The target is a CoA-binding domain-containing protein: MSRGTTVKPRRVAVLGASPDEGKPSHQAVVRYVAAGWTVWPVRPDGAAVAHVPSVRSLADLPEPPDLICVYLNPRRALGELDAIVATGCKILWLNPGADSNADGGATLVAAATARGLRVIEACTLVVLSWGDPWEVANDPSKIATA

The starting antibody Fv, numbered sequentially along each chain, is: VH: QVQLQQSGPELVRPGASVKMSCKASGYTFTSYYMHWVKQRPGQALEWIGMIRPSNGVTTLNQKFRGKATLNVDKSSNTAYMQLSSLTSEDSAVYYCARALLSFGYWGQGTTLTVSS VL: DIQMTQSPASLSASVGETVTITCRASENIDSTLTWYQQKQGKSPQLLVYNNYKLAEGVPSRFSGSGSGTQFSLKINSLQPEDFGGYFCQHMDTTQLTFGGGTKLEVK

Modelled complex:
């Protein structure tokens, strides 16, 4: 071990990760791993995603994630909001199908914002292809956030 | 205040090369990607490519492979683009643009004229 | 590859009118459509991102909408400063494509 104060990888929980390789939520797990993040797929059935062990709920995360990446429709994501806040994570990333473009998405964004979360509305796969999700999540300019 | 200041207009002969610059200020240069965009008179914007200033890695539009070369100098917060083997088709305004997702900040443009 | 078809190519309107510019994708796309304004002789400026989110400082008379293959930029109650060029842009995991543009001119 080179030192005890080494910078550890950023951590992302992927809520609604799919074992189906054809789903964007599966590819998000693949792409976050390739980008060097610690990745926790979250699935009630506990099935691995892209060979990454999953946790059954946000309550089972081993530590607070730096970012929660959402692939649930707004109703289901809203049902998770208390659990999201309880993780201690401050950044909620809403992909297409979960964001203001989706039915109920504006309500989810408002509720998450009211709970003190910084809400990012962007496609994770596009951001990983062209940029860095951490830089987008922390951009003070509001161009990448609303 | 974010600012991208591009180098001045260039008049060059066919077959030559040209190097233009984009000096960034008002933000952390290595935290954003720099894109380059071509616009011929009266025509649409055309994406050339991008560079990650933190590590110098580039991604080019296939149309510009062999034509454009992108570089950065982190010590001067400057991005560079070199265009080689110039023809009249290369006459255009060239923009640099800072992006994470959207091109929120653009340089003023560098006009390149290729003429015999 | 996804192609972006923007229409109309040219549009004449008077101050105070409401206009709509359309951008159509050759395939379904996600919420990654962006709109830019470009005044003649100037660099583009960001107007709308993520289909409908206004960039900082953009007046509320601008709005973006659409999903799937068809997207629109609407300008309510045109002001003199709104005349100029407008471009859509799509970015996916492999490509970045601009629409052909719309020239909005005063009638």
């Amino acid at each position: 071990m080179s030192r005890g104060t080494t910078v550890k990888p950023r951590r992302v929980a992927v809520l609604g990760a799919s074992p189906d390789e054809g789903k964007p939520s599966h590819q998000a797990v693949v792409r976050y791993v390739a980008a060097g993040w610690t990745v926790w797929p979250v699935r009630p059935d506990g099935a691995a995603v892209a060979h990454v062990p999953s946790v059954r709920s946000l309550a089972d995360l081993p530590e607070p994630p730096d970012l929660i990446c959402v692939y649930l429709n707004p109703r289901r994501a809203l049902g998770e909001l208390d659990a999201i806040v309880a993780t201690g994570c401050k950044i909620l990333w809403l992909n297409p199908g979960a964001d203001s473009n989706a039915d109920g998405g504006a309500t989810l964004v408002a509720a998450a914002t009211a709970r003190g979360l910084r809400v990012i509305e962007a496609c994770t796969l596009v951001v990983l292809s062209w940029g860095d999700p951490w830089e987008v999540a922390n951009d003070p300019s509001k161009i990448a956030t609303a | 205040q974010v600012q991208l200041q591009q180098s001045g207009p260039e008049l060059v002969r066919p077959g030559a090369s040209v190097k233009m610059s984009c000096k960034a200020s008002g933000y952390t240069f290595t935290s954003y990607y720099m894109h380059w965009v071509k616009q011929r008179p009266g025509q649409a914007l055309e994406w050339i490519g991008m560079i990650r200033p933190s590590n110098g890695v580039t991604t080019l539009n296939q149309k510009f492979r062999g034509k454009a070369t992108l570089n950065v100098d982190k010590s001067s917060n400057t991005a560079y683009m070199q265009l080689s083997s110039l023809t009249s088709e290369d006459s255009a305004v060239y923009y640099c643009a800072r992006a994470l997702l959207s091109f929120g900040y653009w340089g003023q443009g560098t006009t390149l004229t290729v003429s015999s | 590859d996804i192609q972006m078809t923007q229409s109309p190519a040219s549009l004449s309107a008077s101050v105070g009118e409401t206009v709509t510019i359309t951008c159509r994708a050759s395939e379904n796309i996600d919420s990654t459509l962006t709109w830019y304004q470009q005044k003649q002789g100037k660099s583009p400026q960001l107007l709308v991102y993520n289909n409908y989110k206004l960039a900082e400082g953009v007046p509320s008379r601008f709005s973006g909408s659409g999903s799937g293959t068809q997207f629109s930029l609407k300008i309510n109650s045109l002001q003199p400063e709104d005349f100029g060029g407008y471009f859509c842009q799509h970015m996916d995991t492999t490509q970045l494509t601009f629409g052909g543009g719309t020239k909005l001119e005063v009638k």

Every structure and binding effect here is a computed prediction, and none has been measured.

## Step 1: heavy Y33F

What happens to binding if we go with heavy Y33F? It is predicted to weaken. In CDR-H1, either ring rests against target W130 and G131. Without the hydroxyl, however, heavy Y32 and L100 leave target D139 for K142, so the cost may lie in rearranged neighbours. The starting design remains our template, the best so far.

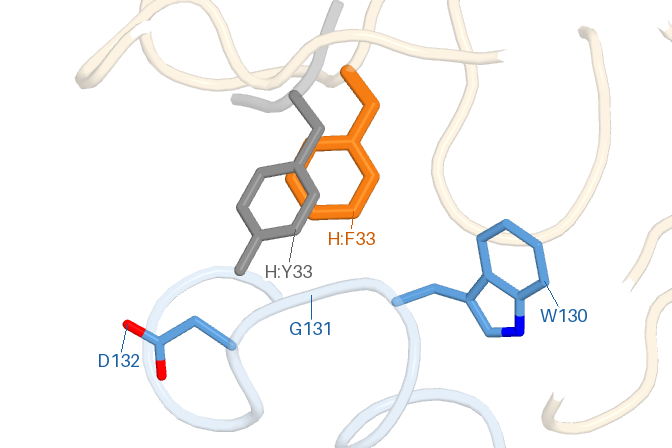
Heavy Y33F is shown with the old side chain gray, the new one orange, and target W130, G131 and D132 blue. Only one of the repeated predictions is pictured each time, with dashes for its possible hydrogen bonds; the text counts only contacts that most of the models share.

## Step 2: heavy Y105R

How does heavy Y105R change affinity for the target? It raises predicted affinity. This CDR-H3 tyrosine lies against target I143, whereas arginine reaches the last target residue, A146, and hydrogen-bonds to its backbone. A long, positive donor plausibly suits that chain end, outweighing the bond heavy Y32 loses to target D139. The mutation joins the template.

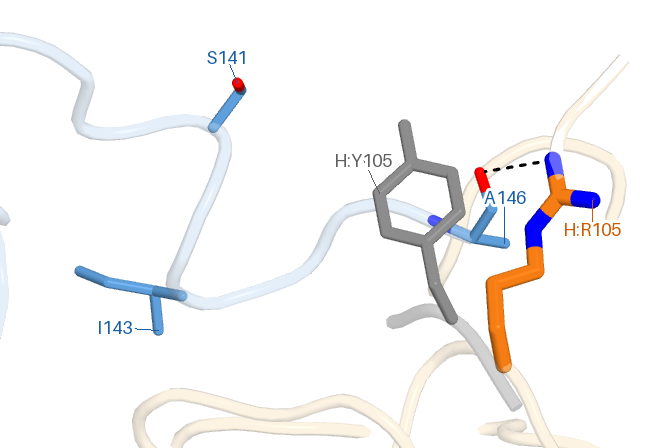
Heavy Y105R appears with target S141, I143 and A146.

## Step 3: heavy L101V

Can we order heavy L101V without worrying about losing binding? No, predicted binding drops sharply. Leucine in CDR-H3 touches target V127, while valine meets target I143 instead, and heavy R105 loses its hydrogen bond to target A146. Valine is still hydrophobic, but it is shorter and branches nearer the backbone, which may spoil the fit. We keep leucine.

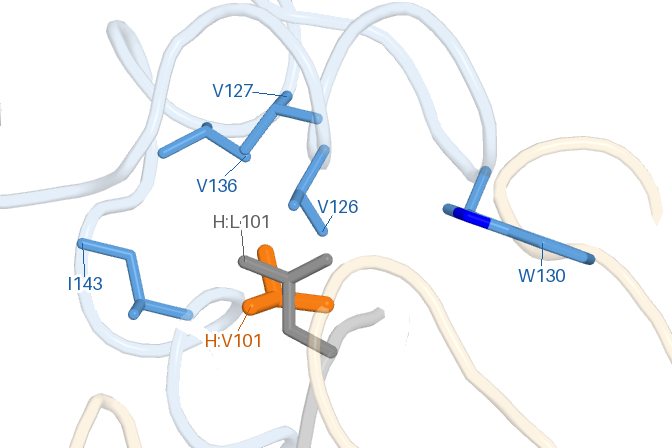
Heavy L101V is drawn with target V126, V127, W130, V136 and I143.

## Step 4: heavy L100K

Is the effect of heavy L100K on affinity positive, negative, or null? Strongly negative, by prediction. This CDR-H3 leucine leans on target K142. Lysine instead contacts target V136, A144 and A146 and bonds to the target backbone at D139 and A144. Meanwhile heavy L101 leaves target V127 and heavy R105 loses its hydrogen bond. The gains apparently cannot repay that disruption, or perhaps the cost of partly burying a charge.

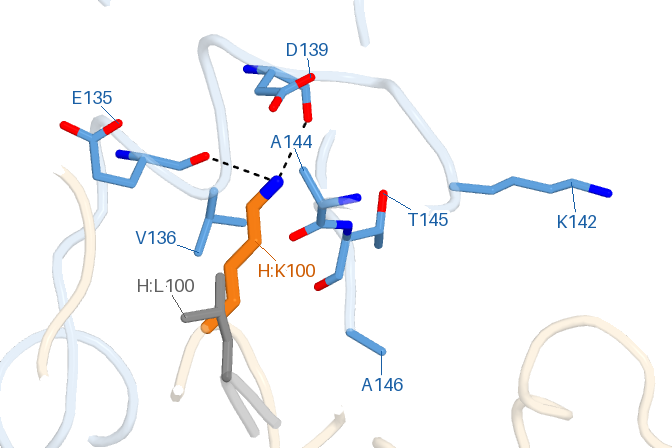
Heavy L100K is shown among target residues including V136, D139, K142, A144 and A146.

## Step 5: light M91F

What happens to binding with light M91F? It is expected to become much weaker. Methionine in CDR-L3 nestles against target V126 and W130. With phenylalanine, the complex cannot be modelled reliably, so there are no new contacts to read. A rigid ring may not fit where a flexible chain does, though that is only a guess.

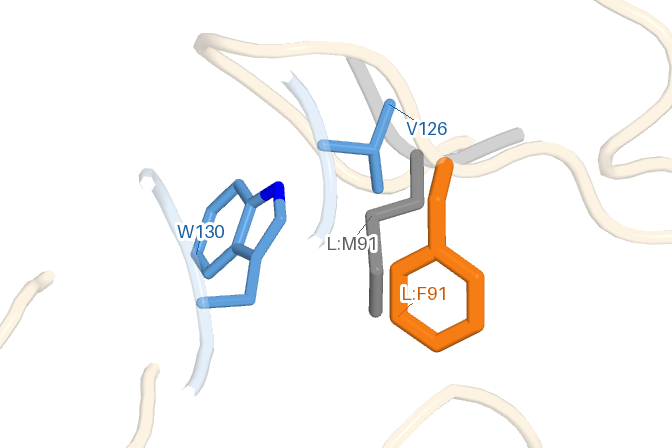
Light M91F appears with target V126 and W130.

## Step 6: light K53T

How does light K53T change affinity? It lowers predicted affinity greatly. This CDR-L2 lysine lies along target E121 and forms a salt bridge with it. Threonine is short and neutral, so losing the charge pair is a reasonable explanation, but the mutant's placement on the target is too uncertain to confirm it. Lysine stays.

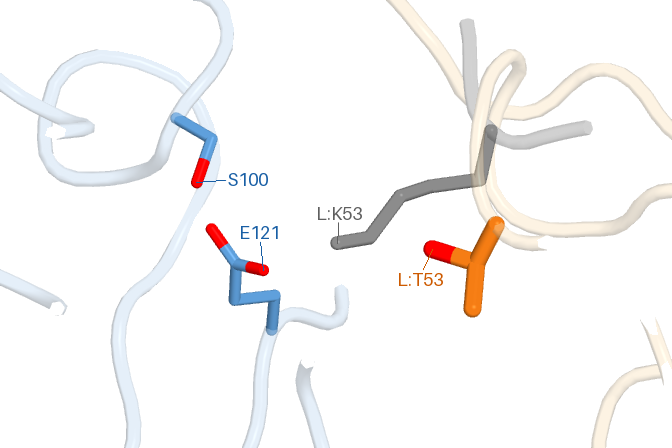
Light K53T is drawn with target S100 and E121.

## Step 7: light D92S

Can we order light D92S without fearing for binding? Yes, binding is predicted to improve. This CDR-L3 position hydrogen-bonds to target W130 through its backbone, which serine does too. Light T93 gains contact with target V126, light L46 with target A144, and heavy L100 with target G131, although heavy L101 leaves target V127. Removing a charge beside a hydrophobic patch may help the loop settle. We carry serine forward.

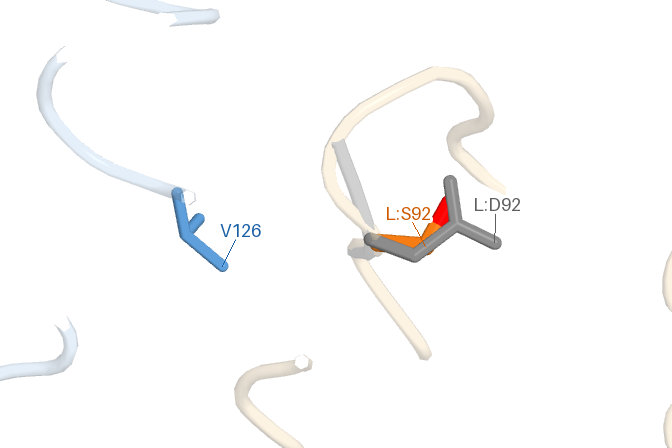
Light D92S is shown with target V126.

## Step 8: heavy S31L

Is heavy S31L positive, negative, or null for affinity? The computed effect is negative and large. Serine in CDR-H1 makes a backbone hydrogen bond to target K142, which leucine trades for contact with target E135. Heavy S102 also loses its backbone bond to target I143. The added bulk seems to disturb how the heavy chain holds the target's tail.

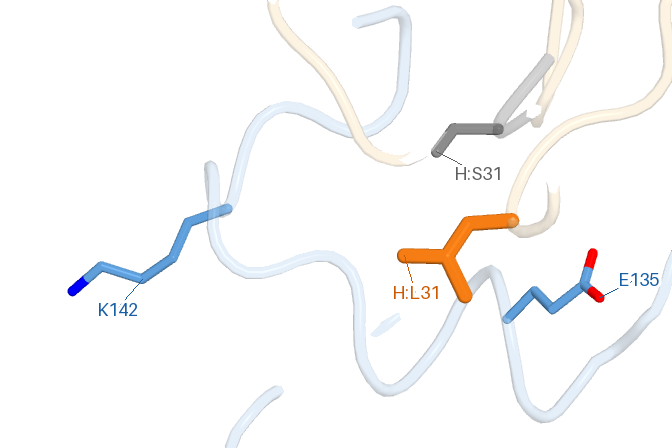
Heavy S31L appears with target E135 and K142.

## Step 9: light N50G

What happens to binding if we choose light N50G? Modelled binding gets far weaker. Asparagine in CDR-L2 hydrogen-bonds to the backbone of target E121, while glycine keeps no lasting contact. Light Y52 also lets go of target D99, and light K53 no longer lies snugly against target E121. This suggests that one small polar side chain helps position the whole loop.

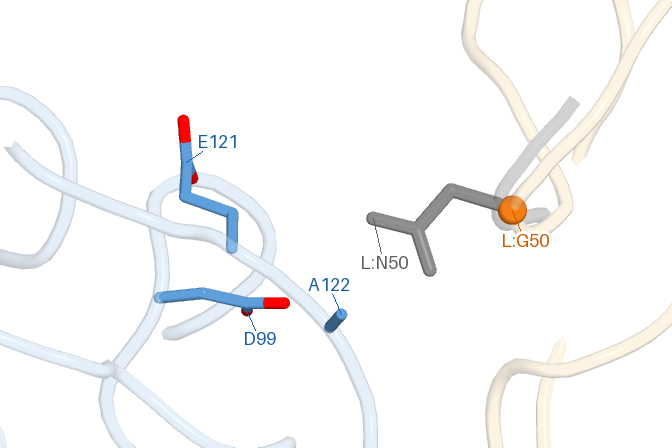
Light N50G is drawn with target D99, E121 and A122.

## Step 10: light D30P

How does light D30P change affinity for the target? It is expected to raise it. Aspartate in CDR-L1 touches target P24 and L125, and proline keeps only L125. Light L46 and T93 also give up their recent gains, so contacts do not explain the result. Proline may steady the loop while offering an uncharged surface to the target leucine. It enters the template.

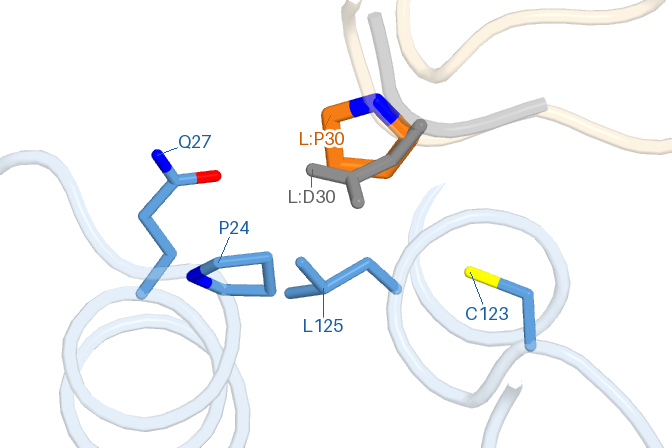
Light D30P is shown with target P24, Q27, C123 and L125.

## Step 11: heavy G104R

Can we order heavy G104R and count on keeping binding? No, a steep drop is predicted. This CDR-H3 glycine only grazes target T145 and A146, whereas arginine presses against target A144 and T145. But heavy Y32 loses target T145, and heavy R52 loses its salt bridge with target E135. A large side chain here probably displaces useful interactions.

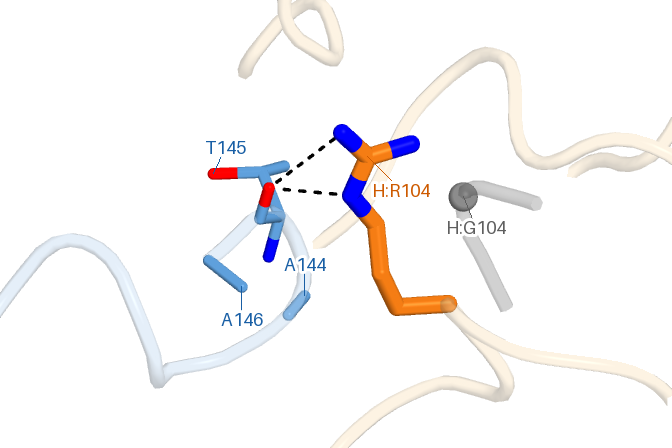
Heavy G104R appears with target A144, T145 and A146.

## Step 12: heavy S102D

Is the effect of heavy S102D positive, negative, or null? Very negative for predicted affinity. This CDR-H3 serine pairs backbone to backbone with target I143 and touches target A144. Aspartate exchanges these for a salt bridge with target K142, the antibody shifts on the target, and heavy R52 parts from target E135. The new charge pair appears to come at the expense of the backbone alignment.

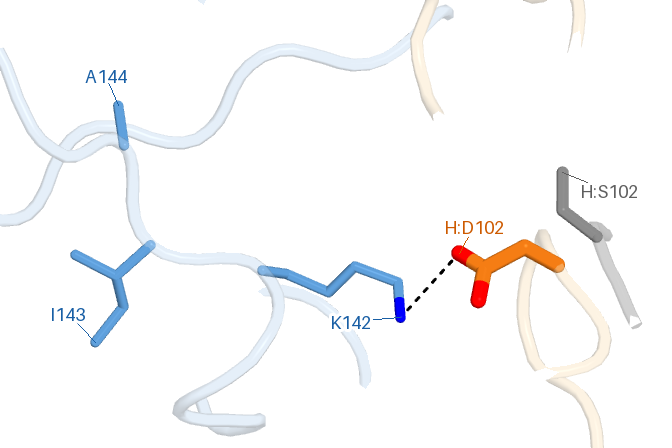
Heavy S102D is drawn with target K142, I143 and A144.

## Step 13: heavy S102G

What happens to binding if we go with heavy S102G? It weakens in the prediction, though less than with aspartate. Glycine keeps neither serine's bond to target I143 nor its contact with target A144, and heavy R98 loses its bond to target A146. Glycine can form backbone hydrogen bonds, so its flexibility may be the problem. Both substitutions suggest that serine holds this backbone in a useful shape.

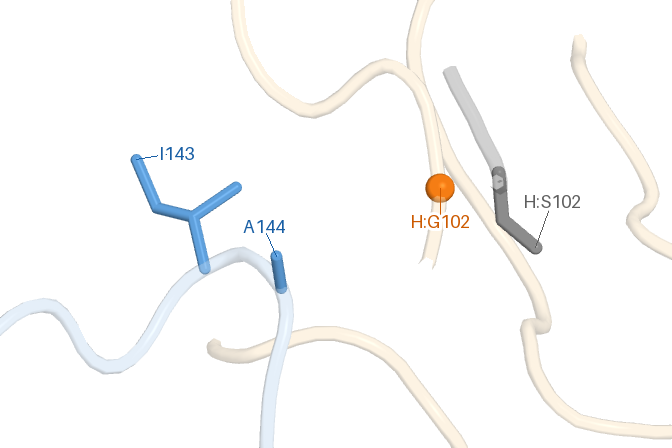
Heavy S102G is shown with target I143 and A144.

## Step 14: heavy R105G

How does heavy R105G change affinity? Computed affinity falls a long way. In the current template, arginine rests on target A146, while glycine merely brushes target T145. Farther off, light P30 loses target L125 and light L96 loses target W130. Together with the earlier tyrosine comparison, this suggests that reaching the end of the target chain matters. Arginine stays.

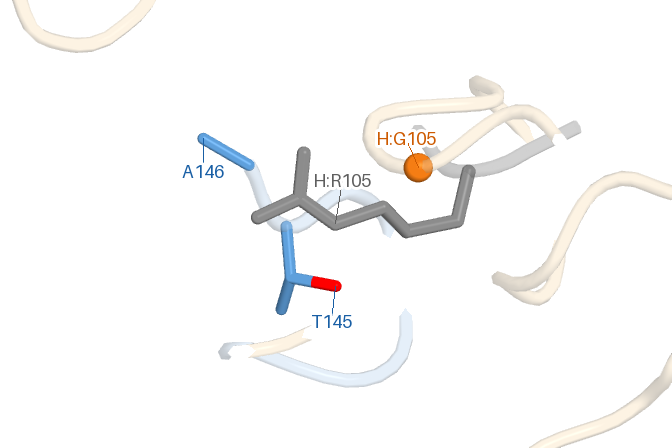
Heavy R105G appears with target T145 and A146.

## Step 15: heavy L101I

Can we order heavy L101I without risking binding? No, binding is expected to drop substantially. Leucine now contacts target V126, W130 and I143. Isoleucine preserves the backbone bond to I143 and the contacts with V126 and I143, but misses W130. Like valine, it branches at the first side-chain carbon, so shape seems to matter here even when size and hydrophobicity are matched.

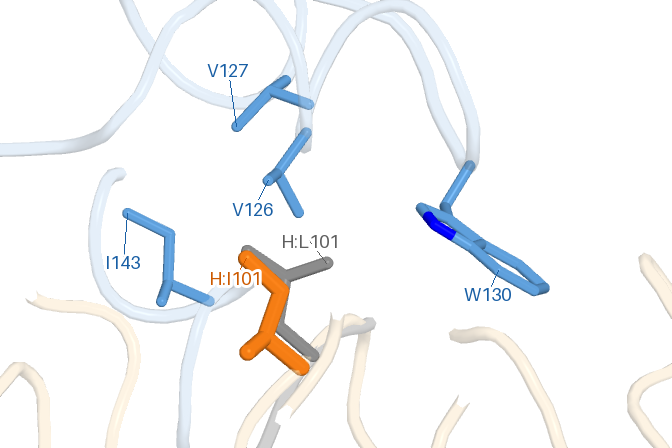
Heavy L101I is drawn with target V126, V127, W130 and I143.

## Step 16: light P30F

Is the effect of light P30F on affinity positive, negative, or null? Negative, by a wide predicted margin. Proline sits against target L125, whereas phenylalanine turns to target P24, and heavy L101 loses target V126 and W130. Aspartate also reached P24, so that contact seems worth less than proline's compact, constrained shape. The template keeps proline.

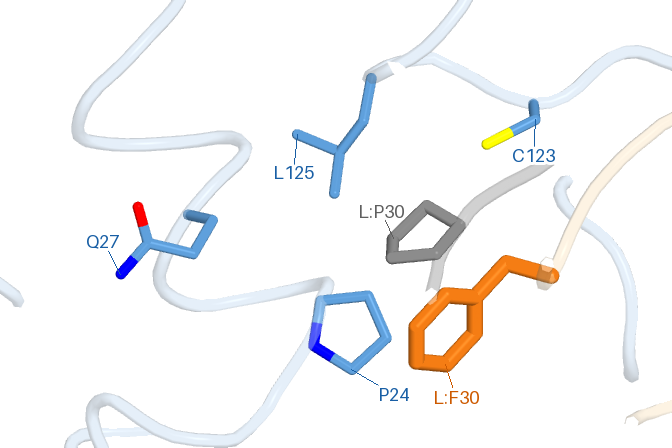
Light P30F is shown with target P24, Q27, C123 and L125.

## What this target wants

The best design carries heavy Y105R, light D92S and light D30P, and is predicted to bind far better than the start: VH: QVQLQQSGPELVRPGASVKMSCKASGYTFTSYYMHWVKQRPGQALEWIGMIRPSNGVTTLNQKFRGKATLNVDKSSNTAYMQLSSLTSEDSAVYYCARALLSFGRWGQGTTLTVSS VL: DIQMTQSPASLSASVGETVTITCRASENIPSTLTWYQQKQGKSPQLLVYNNYKLAEGVPSRFSGSGSGTQFSLKINSLQPEDFGGYFCQHMSTTQLTFGGGTKLEVK

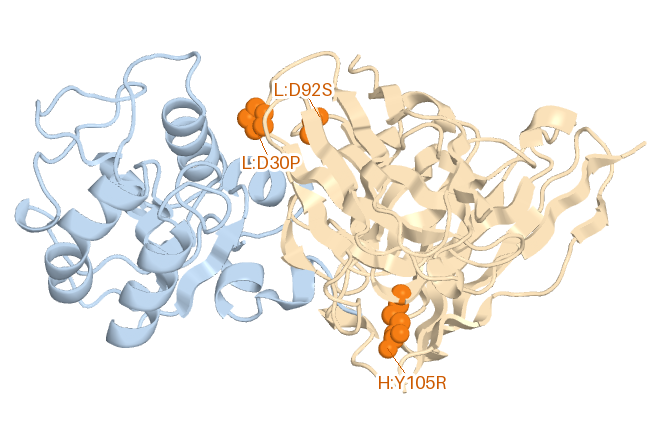
The final complex shows the target in pale blue and the binder in pale orange, with the changed side chains as orange spheres.

The predictions favor a hydrophobic enclosure for target W130, built from heavy W47, M50, L100 and L101 with light M91 and L96. Leucine is preferred at heavy 100 and 101, and flexible methionine at light 91. Nearby, small neutral serine suits light 92, and proline at light 30 suits target L125.

Along the target's tail, K142 to A146, they favor backbone pairing with heavy 100 to 102, small residues at heavy 31, 102 and 104 (serine, serine and glycine), and a long arginine at heavy 105. Around target E121, they favor asparagine's hydrogen bond at light 50 and lysine's positive charge at light 53.

They argue against early branching at heavy 101, charge at heavy 100 or 102, bulky rings at light 30 or 91, removing the hydroxyl of heavy Y33, and trimming contacting side chains to glycine. In these models, a new hydrogen bond or salt bridge is a poor trade when it unsettles the contacts around it.